Designing a minibinder against a putative pterin-4-alpha-carbinolamine dehydratase

The target, a putative pterin-4-alpha-carbinolamine dehydratase from Actinomycetes: MSRLLDDEEIARQLRDLPGWERVEGHLVATYESPSFLEAVRLVEWVADEAEQMDHHPFVDIRMARTRWELWTHWRDGITQLDVELAHRIRQRAEATGARVTTAGDADDDGRRRGTPAPGPSTGPR

The starting minibinder, 63 residues long: MARKRERVFILNITYRVGGEVRTEQVKAATFREAVALLKQFANSEVYVTIYMLFARRRRRRRR

The site combines a target strand, Phe58 to Arg62, with a helix bearing hydrophobic Phe36, Val40 and Val43 and acidic Glu44, Asp48 and Glu51. The binder pairs its third strand with that strand and lays its helix alongside. All structures and outcomes here are computed, with no experimental check.

Replacements are always in the binder, and each mutant is compared with the reference, the best design so far.

Problem: What follows from Leu38→Gln + Val48→Phe + Ile50→Leu + Met52→Gln? Leu38 touches target Ile61, Met52 touches target His56, and Val48 and Ile50 form backbone hydrogen bonds with target Ile61 and Val59.

Solution: The mutant is less likely to bind, by the model, and cannot be placed reliably. Lost hydrophobic packing or disturbed strand pairing may be responsible, but no single replacement can be blamed.

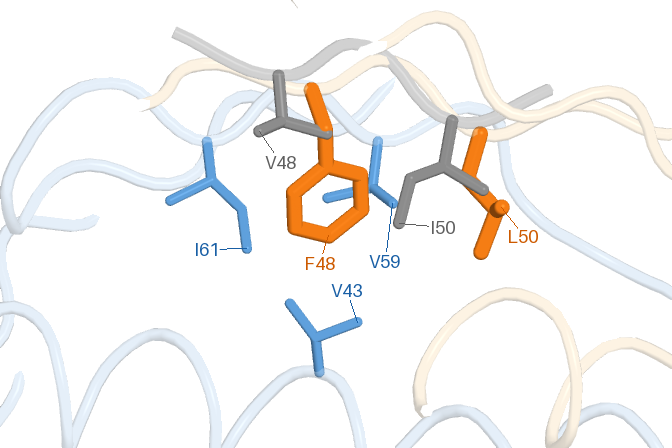
Ile50→Leu and Val48→Phe near target Val43, Val59 and Ile61, with old side chains gray, new ones orange and target residues blue. These views use one predicted model apiece and draw its polar contacts as dashes; the text follows the consensus of the predictions, so the two can differ.

Problem: What about Ala2→Tyr + Phe31→Tyr + Ala42→Leu + Ile50→Val? Ala2 has no steady partner, Phe31 nestles among target Val43, Ala47, His56, Pro57 and Val59, Ala42 grazes target Phe36, and Ile50 pairs with target Val59.

Solution: Predicted binding is about the same, so the reference stays. In a shifted pose, Tyr31 hydrogen-bonds to the backbone of target Pro57 and Leu42 meets target Phe36, Leu37 and Val40, while Val50 touches target Ile61 but loses the pairing. Gains and losses may cancel.

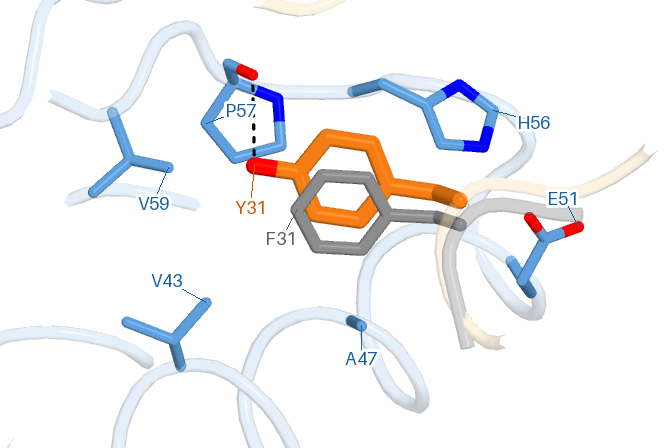
Phe31→Tyr among target Ala47, His56, Pro57 and Val59.

Problem: Does Met1→Gly + Thr14→Val matter? Neither the terminal methionine nor the first-strand threonine steadily contacts the target.

Solution: The pair is expected neither to help nor to hurt, and is dropped. Both positions stay out of contact, although the binder shifts and its Glu45 meets target Met63.

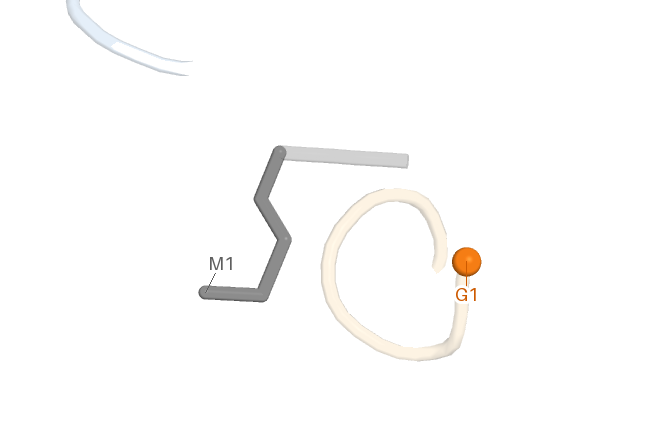
Met1→Gly in overlaid binders, with no target residue close enough to draw.

Problem: How does Tyr51→Arg + Arg57→Gln fare? Tyr51, on the third strand, lies against target Phe58, while Arg57 in the tail has no lasting partner.

Solution: Binding is predicted to change little, and the reference stands. The pose moves, but Arg51 still rests on target Phe58, suggesting that its long side chain can stand in for the ring.

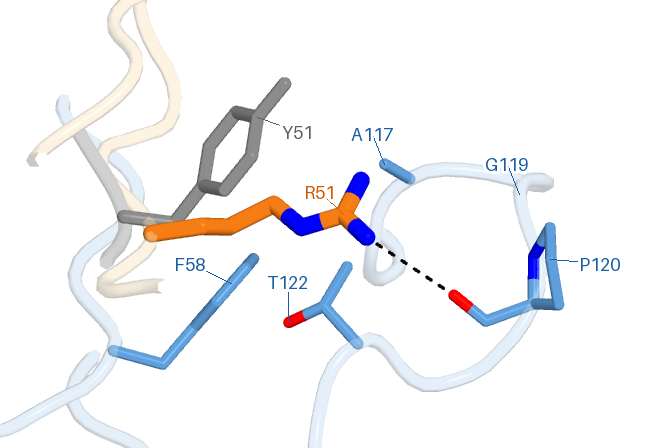
Tyr51→Arg beside target Phe58 and Pro120.

Problem: What does Phe31→Tyr do alone? This helix residue fills a pocket lined by target Val43, Ala47, His56, Pro57 and Val59.

Solution: It is predicted to improve binding, and the mutant becomes the reference. Tyr31 gives up the valines but hydrogen-bonds to the backbone of target Pro57, so a hydroxyl probably suits the pocket's polar edge. As the binder shifts, Leu38 gains target Val40 and Glu45 gains target Met63.

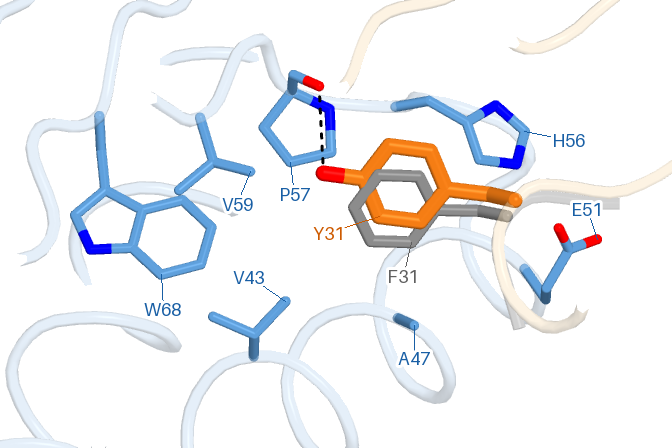
Phe31→Tyr with target Val43, Ala47, His56, Pro57 and Val59.

Problem: What comes of Met52→Ile? This third-strand methionine only brushes target His56 and Ser121.

Solution: The replacement is expected to hurt, and no dependable pose emerges. Branching near the backbone might fit poorly, though such light contacts explain little.

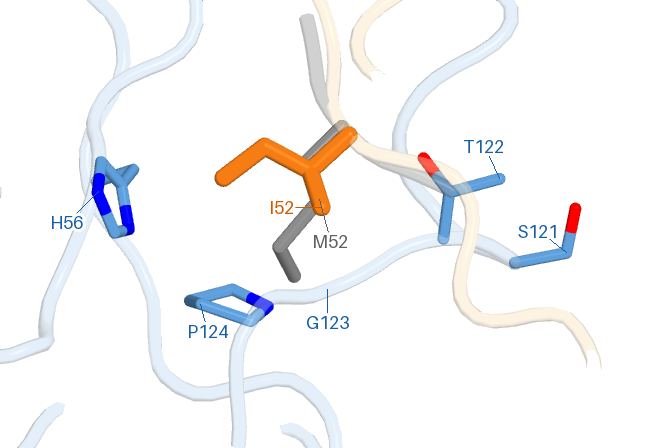
Met52→Ile near target His56 and Ser121.

Problem: And Asn12→Tyr, at a first-strand position without steady target contact?

Solution: By the model, this mutant is less likely to bind, and its placement is uncertain. The contacts do not explain why.

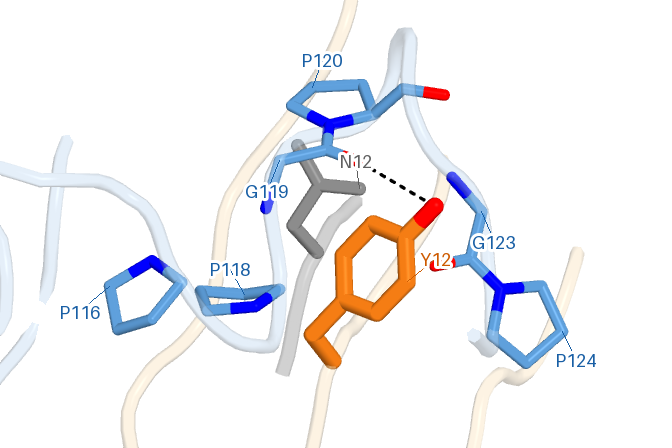
Asn12→Tyr near target Pro116, Pro118 and Pro120.

Problem: What happens with Lys4→His + Arg32→Ala + Val35→Phe + Ile50→Lys? Lys4 has no regular partner, Arg32 forms a salt bridge with target Asp48, Val35 touches target Val43 and Glu44, and Ile50 pairs with and leans on target Val59.

Solution: Together they are predicted to impair binding severely, leaving no trustworthy pose. A lost salt bridge, crowding between helices and a charge against hydrophobic surface could each contribute.

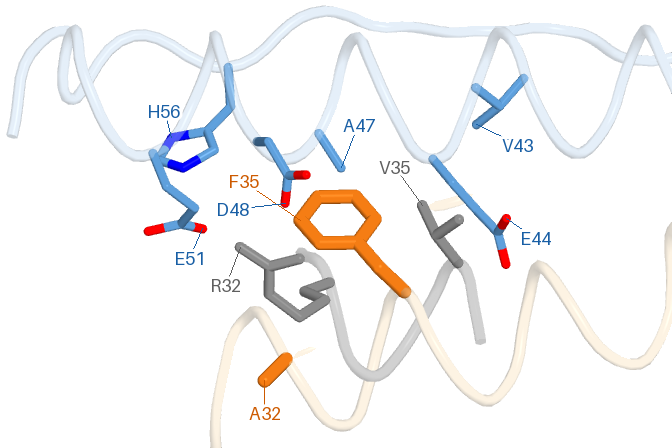
Val35→Phe and Arg32→Ala, overlaid on the reference pose, near target Val43, Glu44 and Asp48.

Problem: What of Lys4→Arg + Leu53→Tyr? Both sit in loops, without persistent target contacts.

Solution: This pair is expected to hurt. The binder has no clear placement, and the contacts offer no reason.

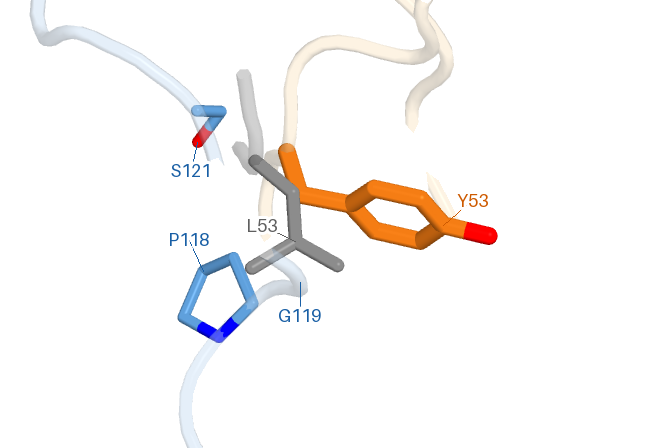
Leu53→Tyr near target Pro118, Gly119 and Ser121.

Problem: How does the interface take Leu38→Glu? The leucine reaches from the binder's helix to target Val40 and Ile61.

Solution: The mutant is far less likely to bind, by the model, and lacks a reliable pose. Burying a carboxylate against these hydrophobic side chains probably strips away its water without supplying a polar partner.

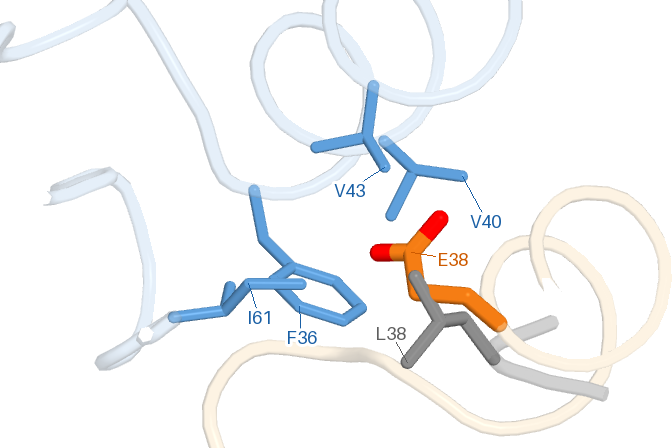
Leu38→Glu, overlaid on the reference pose, facing target Val40, Val43 and Ile61.

Problem: What does Leu38→Arg + Met52→Ile bring? Leu38 sits against target Val40 and Ile61, and Met52 skims target His56 and Ser121.

Solution: It is predicted to impair binding greatly, with no convincing pose. Ile52 was already unfavorable alone, but the larger loss suggests that the patch facing Leu38 rejects either charge.

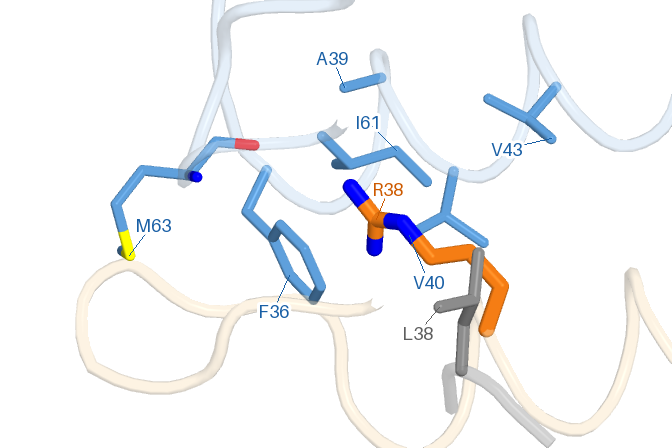
Leu38→Arg, overlaid on the reference pose, among target Phe36, Val40 and Ile61.

Problem: What is the effect of Val35→Ala, where the binder's helix meets target Val43 and Glu44?

Solution: This is expected to help, and it joins Tyr31 in the reference. Ala35 only grazes target Val43, Glu44 and Ala47, while Leu38 now reaches target Val43. A smaller side chain may let the helices settle together.

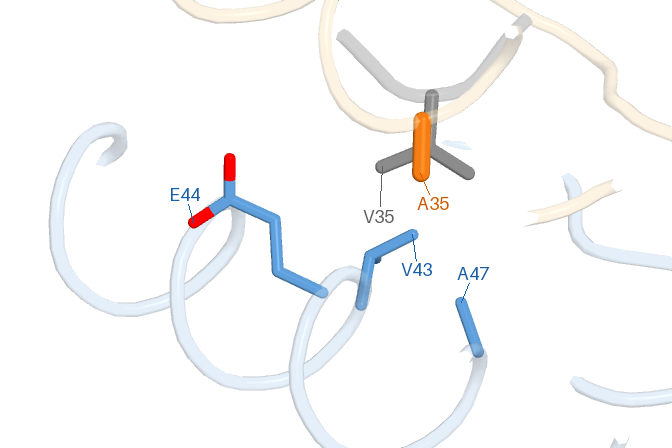
Val35→Ala opposite target Val43, Glu44 and Ala47.

Problem: How about Thr49→Ile? This third-strand threonine contacts target Phe58 and Asp60.

Solution: The model makes binding less likely. Ile49 keeps target Phe58 but loses Asp60, even as Ala35 and Met52 gain packing against target Val43 and His56. Threonine's partly polar character may better suit a position between a ring and an acid.

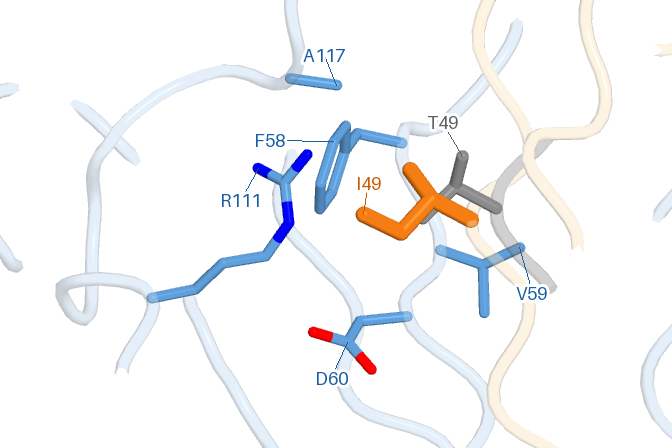
Thr49→Ile beside target Phe58, Val59 and Asp60.

Problem: Where does Arg32→Met + Glu45→Tyr + Val48→Lys + Phe54→Leu lead? Arg32 bridges to target Asp48, Glu45 touches target Met63, Val48 pairs with and packs against target Ile61, and Phe54 brushes target His73 and Trp74.

Solution: The set is expected to hurt badly, and the binder's position is unresolved. Removing the salt bridge and placing lysine against target Ile61 are plausible causes, neither tested alone.

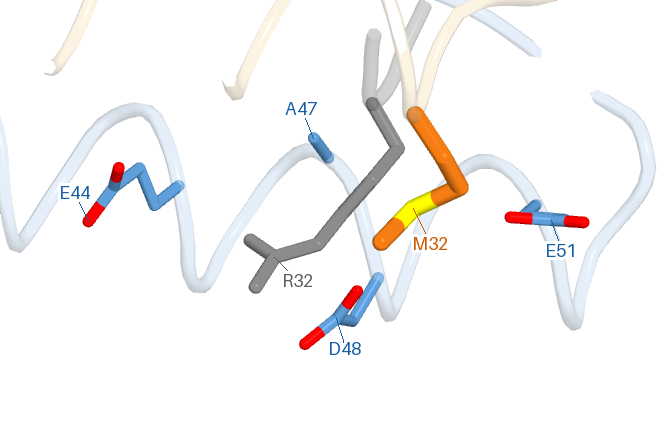
Arg32→Met, overlaid on the reference pose, near target Asp48 and Glu51.

Problem: What results from Lys39→Arg + Tyr47→Arg? Lys39, on the helix, forms a salt bridge with target Glu44. Tyr47, on the third strand, touches target Asp60 and Arg62 and hydrogen-bonds to the former.

Solution: The pair is predicted to improve binding and is carried forward. Arg39 keeps the bridge and touches target Val40, while Arg47 forms a salt bridge with target Asp60. Together these gains apparently outweigh the nearby positive charges of target Arg41 and Arg62, and the contacts that binder Glu45 and Val46 lose around target Phe36 and Met63.

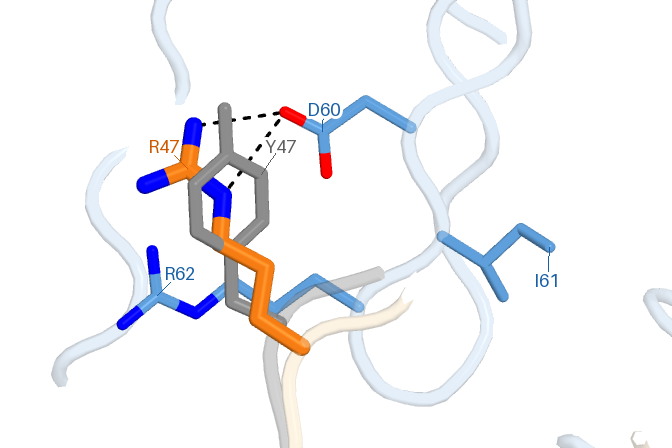
Tyr47→Arg in overlaid binders, beside target Asp60, Ile61 and Arg62.

Problem: What about Ile13→Val + Ser44→Glu + Val46→Thr + Met52→Glu? Ile13 has no steady partner, loop residues Ser44 and Val46 make glancing contacts around target Met63, and Met52 rests on target His56.

Solution: This mutant is more likely to bind, by the model, and becomes the reference. The pose shifts and binder Glu44 meets target Phe36, while Val13 stays out of contact, Thr46 remains peripheral and Glu52 only grazes target His56. The new loop contact may contribute, but the credit cannot be divided.

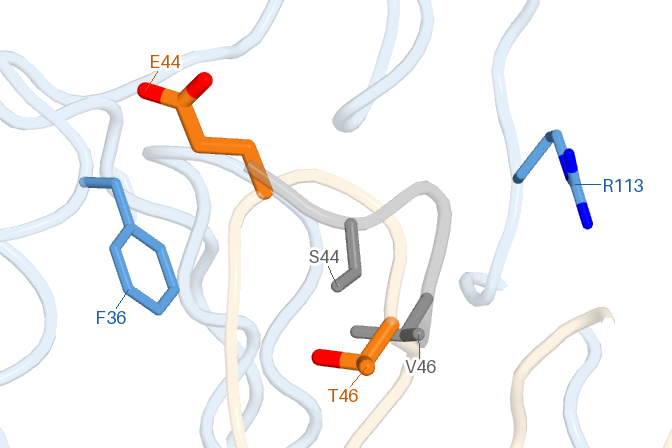
Val46→Thr and Ser44→Glu with target Phe36 and Arg113.

That mutant is the best overall, with a confidently modelled interface, and is predicted to be far more likely to bind than the start: MARKRERVFILNVTYRVGGEVRTEQVKAATYREAAALLRQFANEETRVTIYELFARRRRRRRR

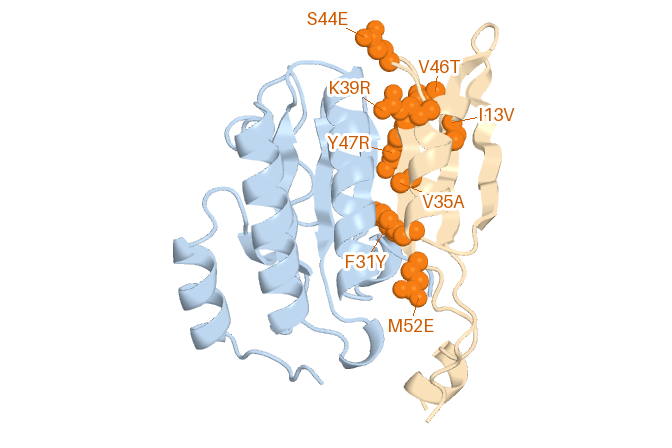
The final complex, with the target pale blue, the binder pale orange and side chains that differ from the start as orange spheres.

What, then, does this target want? The predictions favor a paired strand with hydrophobic Val48 and Ile50 against target Ile61 and Val59, and threonine over isoleucine between them. On the binder's helix they favor Tyr31 for the backbone of target Pro57, a small Ala35, and hydrophobic Leu38 for target Val40, Val43 and Ile61. Around this core, binder arginines 7, 32, 39 and 47 meet target Asp54, Asp48, Glu44 and Asp60, respectively, while binder Phe9, Tyr51 and Phe54 rest on target His56, Phe58 and His73.

The predictions argue most clearly against charge at binder position 38, and also against Ile49, Ile52 and Tyr12. Lysine at 48 or 50, phenylalanine at 35 and the loss of Arg32 look best avoided too, although that evidence comes only from combined replacements.